An arginine stands out among the nonpolar side chains of a helix at the site examined here, on a DUF98 domain-containing protein from Nocardia. Neighboring strands and loops complete the surface.

Target sequence: MTRLLEALVGRPLALDLTDQHIALGRDLDPTVRAALGCADADPVVVRRSTLITSDGAAVSWNCVAVVATDDELTALLTDEQLPIGHSLAAARRYLARTVLGAGVTRWPVSGDQEDLPCAYKESVLCDHRSTVVAHLHERFNPAYVPLDVAR

Starting minibinder, 67 residues: MEEKFDVEKLREELRKAIKEGAKALQKLSAALILIFGDELADGDEEIMEMLEEALREIRKRLEEAKQ

Computed backbone of the complex, before any changes:
């Protein structure tokens, strides 16, 4: 997704990582836990970020939950400096993306678009064995990805 | 023979057409992000590059419409 968002805005995007910590499966939202298929006591890295332009404009707001897998893949998905899309591309790794749903929610980032309706997409990332390794909840700034509210 | 156009009305109609075209391009960009996304490419770098180029082209045309 990062590459498509960069193409959309015509500028590079950087990661603004707001929070990253280890939680347990029982602490996750039930829908996220079900999508990951993790047990109550399984460690899960929870990550919250925005993708920002050099001017600091937020293009997407992201919540990611990562289930521990091999060390290399876990490091790529939890990199504190690079967006996940950039980390995977640099390592020449591919994870299959399965969309769970899409719709409308509220833009949570402070600023001119705060609390305006925005598009969202929920997905899981799977490895080559079809094992779910991450859940993504992505919200898109309506200034860049507008909603069609008229039909 | 000459036909006279109402230049003010024609300018207004052109502005409306440009705005509707810009709305359609924005909807296409949203569709490329939301519906087609990188999951459509399914690891095919060539398709991914095509999606990126489509988005870049749409952005350029939207910027030209604002001038």
């Amino acid at each position: 997704m990062t590459r498509l968002l960069e193409a959309l805005v015509g500028r590079p995007l950087a990661l603004d990582l707001t929070d990253q910590h280890i939680a347990l499966g029982r602490d996750l939202d039930p829908t996220v836990r079900a999508a990951l298929g993790c047990a109550d006591a399984d460690p899960v890295v929870v990550r919250r970020s925005t993708l920002i332009t050099s001017d600091g404009a937020a293009v997407s707001w992201n919540c990611v939950a990562v289930v521990a897998t091999d060390d290399e893949l876990t490091a790529l998905l939890t990199d504190e400096q690079l967006p996940i899309g950039h980390s995977l591309a640099a390592a020449r790794r591919y994870l299959a993306r399965t969309v769970l749903g899409a719709g409308v929610t509220r833009w949570p980032v402070s600023g001119d678009q705060e609390d305006l309706p925005c598009a969202y997409k929920e997905s899981v990332l799977c490895d080559h064995r079809s094992t779910v390794v991450a859940h993504l909840h992505e919200r898109f700034n309506p200034a860049y990805v507008p909603l069609d509210v008229a039909r | 023979m000459e036909e006279k156009f109402d230049v003010e009305k024609l300018r207004e109609e052109l502005r409306k057409a440009i705005k509707e075209g810009a709305k359609a391009l924005q909807k296409l960009s949203a569709a490329l992000i939301l519906i087609f996304g990188d999951e459509l490419a399914d690891g095919d770098e060539e398709i991914m590059e095509m999606l990126e180029e489509a988005l870049r082209e749409i952005r350029k045309r939207l910027e030209e419409a604002k001038q």

Initially, binder helix 3 reaches from target M1, L4 and L5 across to R97 and K121, while binder helix 4 follows the target from that arginine, R3, to G10. Every structure and effect described is computed by structure prediction rather than measured. All substitutions are in the binder.

## Candidate 1: L34→D

Predicted affinity for the L34→D variant goes down sharply. The leucine rests against target A119, F140 and V145, with a backbone hydrogen bond to target K121. With aspartate, the binder cannot be placed reliably, probably because burying a charge among nonpolar residues is costly.

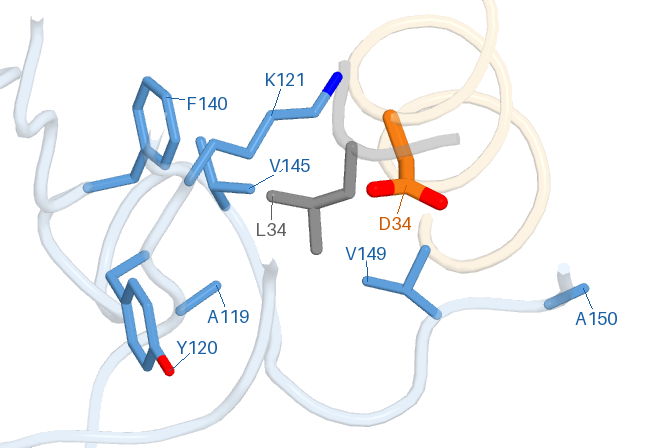
L34→D, with the old side chain in gray, the new one in orange and target residues, including A119, K121, F140 and V145, in blue. These views use one predicted model apiece and draw its polar contacts as dashes; the text counts only contacts that most of the models share.

## Candidate 2: D42→P

Variant D42→P, modelled against the target, shows a loss in affinity. Binder D42 hydrogen-bonds to target Y94 from a loop, whereas the variant has no dependable binding arrangement. Proline removes the side-chain acceptor and restricts the backbone, and either could be responsible.

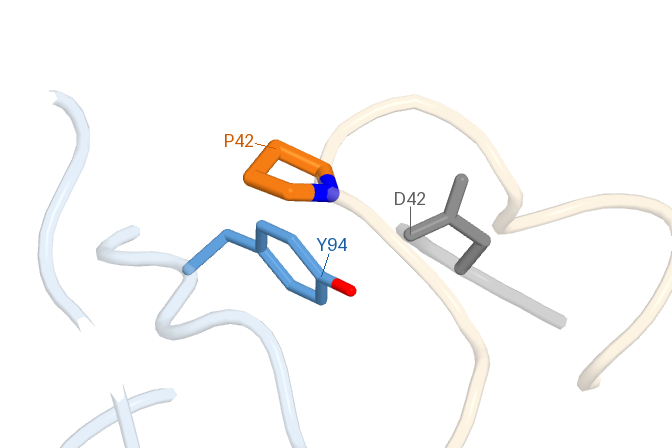
D42→P laid onto the earlier design's pose, with target Y94.

## Candidate 3: E45→K/R56→S

With E45→K/R56→S in the binder, predicted affinity falls. Binder E45 forms a salt bridge with target R3, and binder R56 lies against target A7. The variant's placement is uncertain. Lysine may repel R3 and serine may be too short to cover A7, but the effects are not separated.

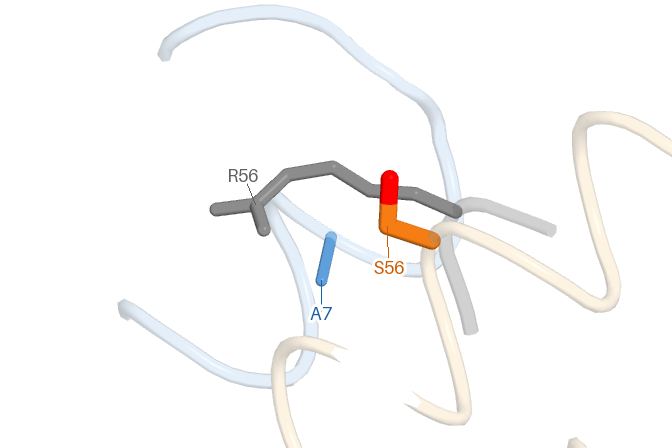
R56→S beside target A7.

## Candidate 4: L32→F

The L32→F form is predicted to grip the target more tightly. The leucine, in helix 3, only grazes target L4, and phenylalanine makes no lasting contact, so direct packing does not explain the gain. The binder shifts: its L34 replaces its I33 against target L4 and L5, I33 also leaves target M1, and binder K27 meets target P146. This candidate becomes the best design so far.

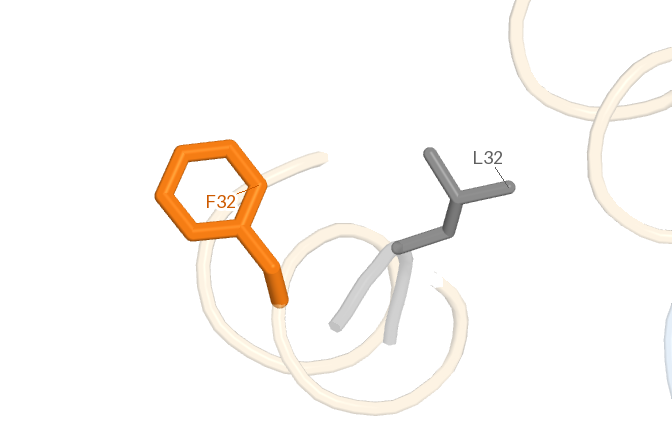
L32→F, with no target residue near enough to be drawn.

## Candidate 5: E49→K/R56→K

Predicted affinity for the E49→K/R56→K variant stays about the same. Binder position 49 only skims target R3 with either charge. Lysine at 56 keeps the contact with target A7, plausibly because its aliphatic stem resembles that of arginine. Neither substitution is retained.

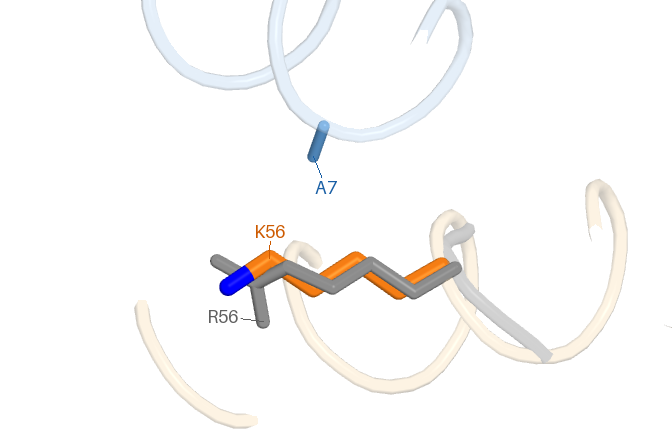
R56→K beside target A7.

## Candidate 6: E52→F

Variant E52→F shows a large loss in computed affinity. The glutamate, in helix 4, lies against target R3 and A7 and forms a second salt bridge with R3. Phenylalanine yields no trustworthy model of the complex, suggesting that nonpolar bulk cannot replace this charge pairing.

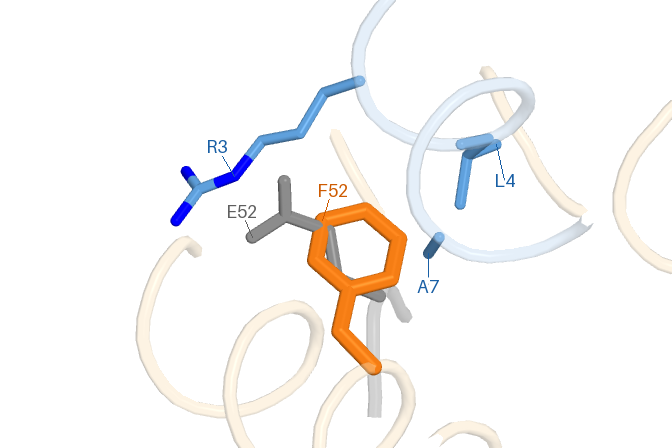
E52→F with target R3, L4 and A7.

## Candidate 7: L55→K/R56→P

When L55→K/R56→P is introduced, expected affinity falls steeply. Binder L55 sits among target L4, A7 and L8, with binder R56 also against A7, and the variant has no well-defined placement. Lysine brings charge to a hydrophobic patch, while proline tends to break helices. Either or both may account for the loss.

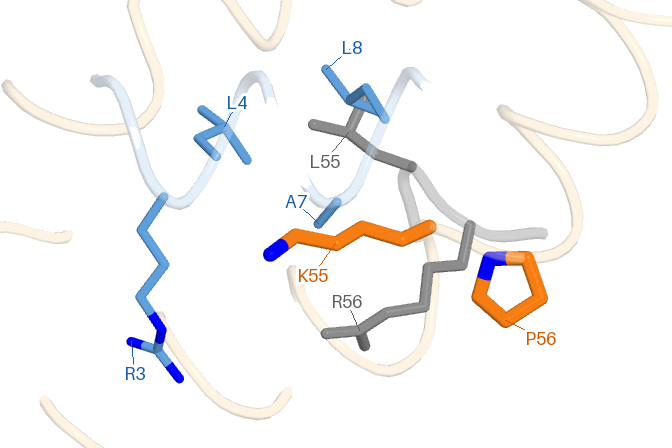
L55→K/R56→P with target R3, L4, A7 and L8.

## Candidate 8: R59→D

The R59→D form is predicted to hold the target far less tightly. In the best design so far, the arginine extends along target L8, V9 and G10. Aspartate only brushes L8 and is probably too short to cover this helix end, although the reversed charge may also matter. A new hydrogen bond from binder E39 to the backbone of target V99 does not compensate.

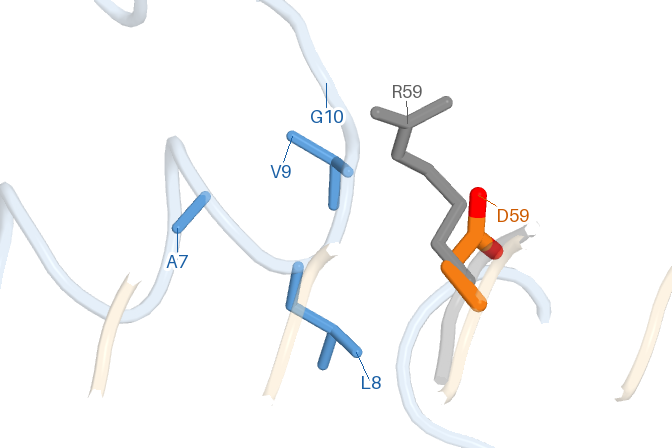
R59→D with target A7, L8, V9 and G10.

## Candidate 9: G37→I

Predicted affinity for the G37→I variant goes down. Isoleucine turns a marginal contact with target L4 into real packing, and the binder moves. Binder E3 and F5 gain backbone hydrogen bonds with target V104 and A102, while binder K27 loses target P146 and a salt bridge with target D148. The added bulk may force a poorer overall fit, but the contacts do not settle the cause.

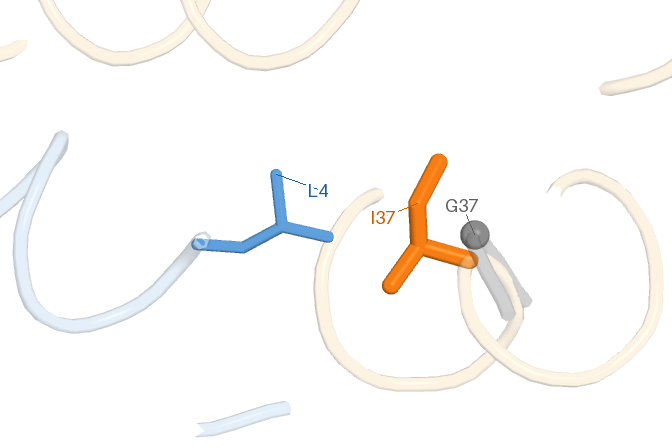
G37→I beside target L4.

## Candidate 10: L28→F/L34→F

Variant L28→F/L34→F, modelled against the target, loses affinity. Binder position 28 has no persistent contact before or after. At 34, phenylalanine keeps target L4, L5 and L8 and the backbone bond to K121, exchanging V145 for F140. Binder E39 gains a hydrogen bond to the target V99 backbone, but binder K27 and R59 lose packing with target P146 and L8, respectively. The ring may be too bulky, although it is not tested alone.

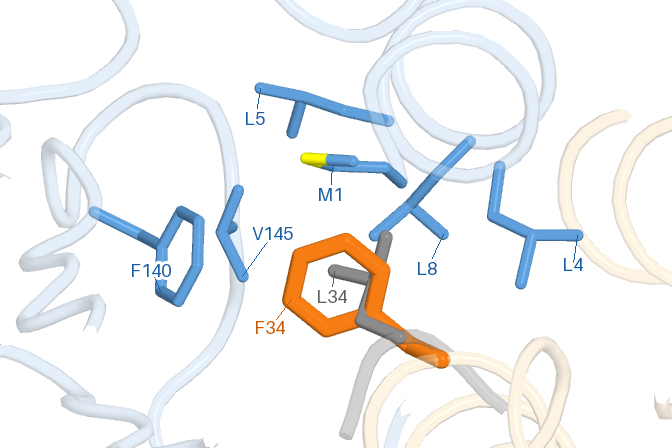
L34→F among target M1, L4, L5, L8, F140 and V145.

## Candidate 11: D42→V

With D42→V in the binder, predicted affinity falls a long way. Valine's side chain cannot take over the hydrogen bond to target Y94, and no reliable complex emerges. Since proline is also unfavorable, loss of the polar side chain is a plausible shared cause.

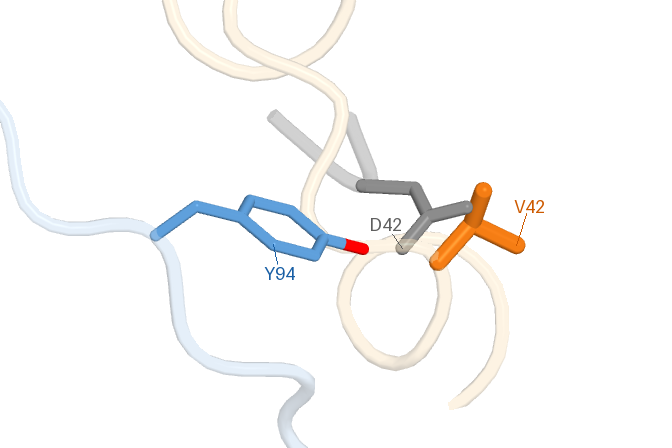
D42→V beside target Y94.

## Candidate 12: I58→K

The I58→K form is expected to grip the target far more tightly. The isoleucine, in helix 4, has no consistent target contact, and lysine only grazes target L8, too little to explain the gain. The binder repositions, pairing the backbones of its E3 and F5 with target V104 and A102, with F5 also resting against A102. Binder K27 parts from target P146 and D148, and binder D38 loses a salt bridge with target K121.

The strand pairing may contribute, but it also appears with the unfavorable G37→I, so it does not guarantee a gain. I58→K joins L32→F in the best design so far.

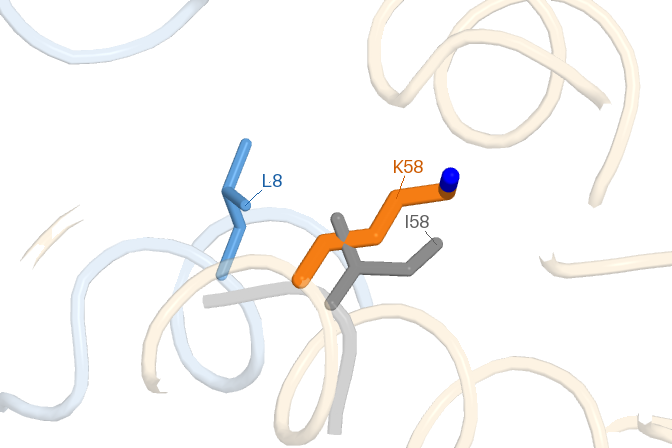
I58→K beside target L8.

## Candidate 13: E3→K

Predicted affinity for the E3→K variant is essentially unchanged. Both residues lie against target V104 and make the same hydrogen bond with it. That bond joins two backbones, which probably explains the tolerance of a reversed charge. Glutamate is kept.

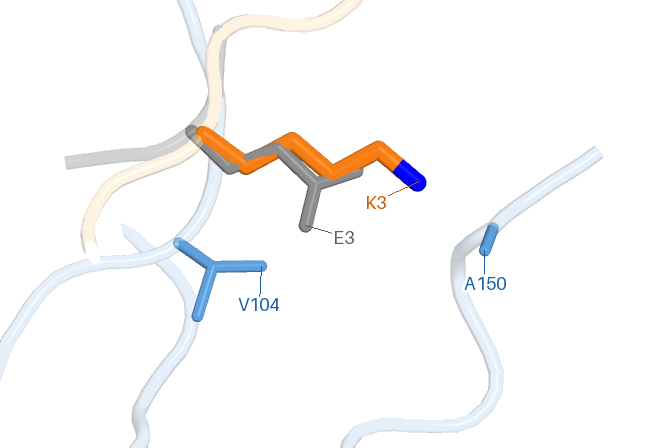
E3→K with target V104 and A150.

## Candidate 14: L62→I

Variant L62→I shows no appreciable change in computed affinity. Either isomer contacts target P146 from helix 4, suggesting that this nonpolar contact is insensitive to where the side chain branches. Leucine is kept.

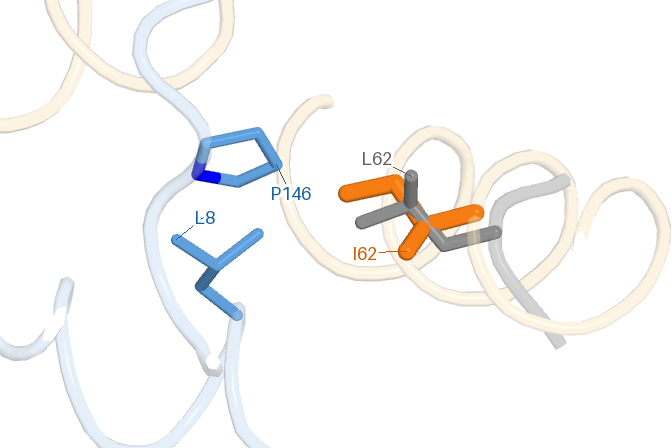
L62→I with target L8 and P146.

## Candidate 15: E45→W

When E45→W is introduced, predicted affinity drops sharply. Tryptophan cannot form the salt bridge with target R3, and the binder's position becomes uncertain. Together with the loss for E45→K/R56→S, this single substitution suggests that position 45 needs its negative charge.

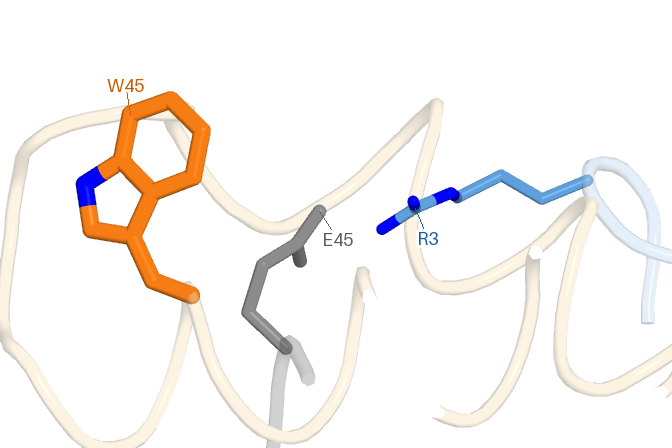
E45→W laid onto the earlier design's pose, with target R3.

## Candidate 16: E3→M

The E3→M form is predicted to hold the target about as tightly as the best design so far. Methionine preserves both the packing and the backbone hydrogen bond with target V104. Acidic, basic and nonpolar residues thus fare alike, consistent with an interaction carried mainly by the backbone. The substitution is not retained.

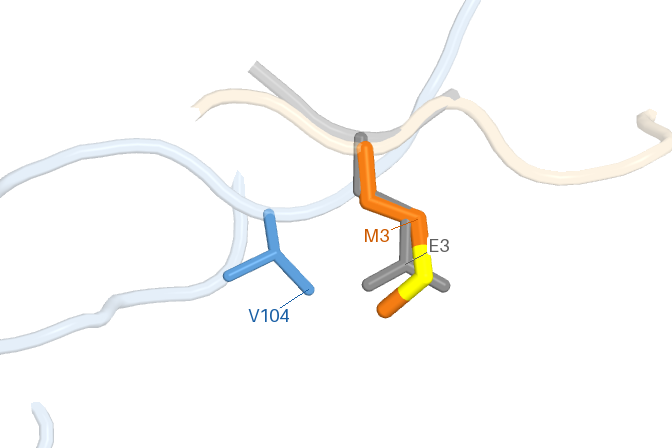
E3→M beside target V104.

## Candidate 17: L34→I/F36→M

Predicted affinity for the L34→I/F36→M variant goes up. In the best design so far, binder L34 contacts target M1, L4, L5 and V145. Isoleucine keeps L4 and L5, trades the others for L8 and F140, and regains the backbone hydrogen bond to target K121. Methionine at 36 meets target V99 as phenylalanine does, and the backbone of binder G43 gains a hydrogen bond to target Y94.

A compact aliphatic residue may suit position 34, and flexible methionine may ease the fit, but neither can be credited alone. Phenylalanine at 34 reaches the same partners in an unfavorable candidate, so those contacts are not a full explanation. Both substitutions are carried forward.

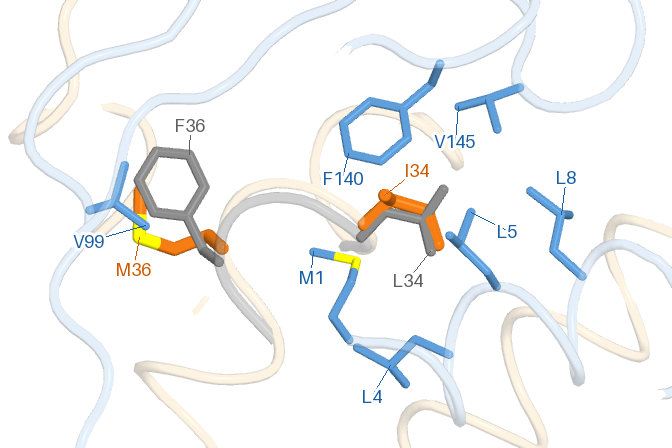
L34→I/F36→M with target M1, L4, L5, L8, V99, F140 and V145.

## Candidate 18: F32→Y

Variant F32→Y, modelled against the target, shows about the same affinity. Tyrosine just reaches target V149, whereas phenylalanine has no regular partner, and binder R59 gains a hydrogen bond to the backbone of target V9. These additions appear to count for little, and phenylalanine is kept.

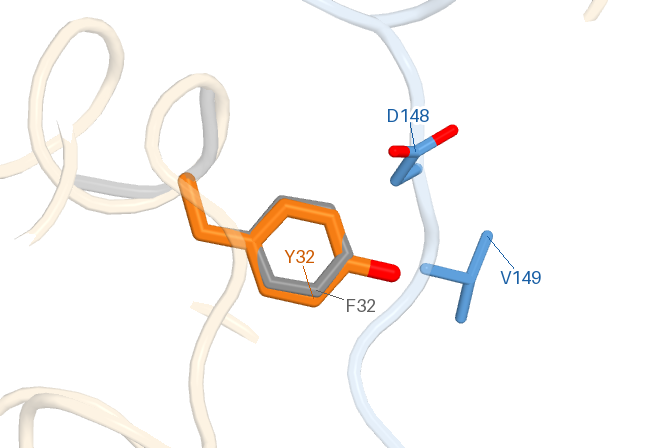
F32→Y with target D148 and V149.

## Final design

The best design overall is candidate 17, which carries L32→F/L34→I/F36→M/I58→K. Its predicted affinity is far higher than that of the starting binder, and its interface is modelled with confidence.

Final sequence: MEEKFDVEKLREELRKAIKEGAKALQKLSAAFIIIMGDELADGDEEIMEMLEEALREKRKRLEEAKQ

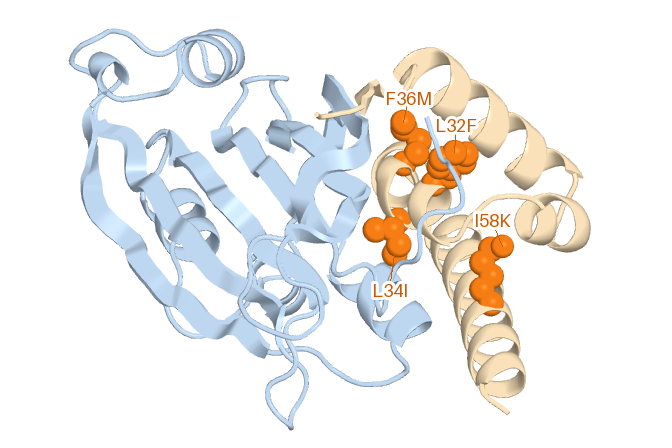
The final complex, with the target in pale blue, the binder in pale orange and side chains that differ from the start as orange spheres.

## What the predictions favor

Against the target's hydrophobic patch of L4, L5, A7, L8 and F140, the predictions favor aliphatic residues: leucine at binder position 55, and leucine or isoleucine at 34, with the best result from isoleucine alongside methionine at 36. Long side chains continue this coverage, with arginine or lysine at 56 over target A7 and arginine at 59 along target L8 to G10.

Around the patch, they favor binder glutamates at 45 and 52 to pair with target R3, and aspartate at 42 to hydrogen-bond with target Y94. The best design also pairs the backbone of binder positions 3 and 5 with target V104 and A102, and position 3 accepts varied side chains. Phenylalanine at 32 and lysine at 58 are favored despite minimal contact, possibly through their influence on how the binder sits.

The predictions argue against replacing the three acidic residues, placing aspartate at 34 or 59, or enlarging glycine 37 to isoleucine. Phenylalanine at 34, lysine at 55 and proline at 56 also look best avoided, although each is seen only in combination with another substitution.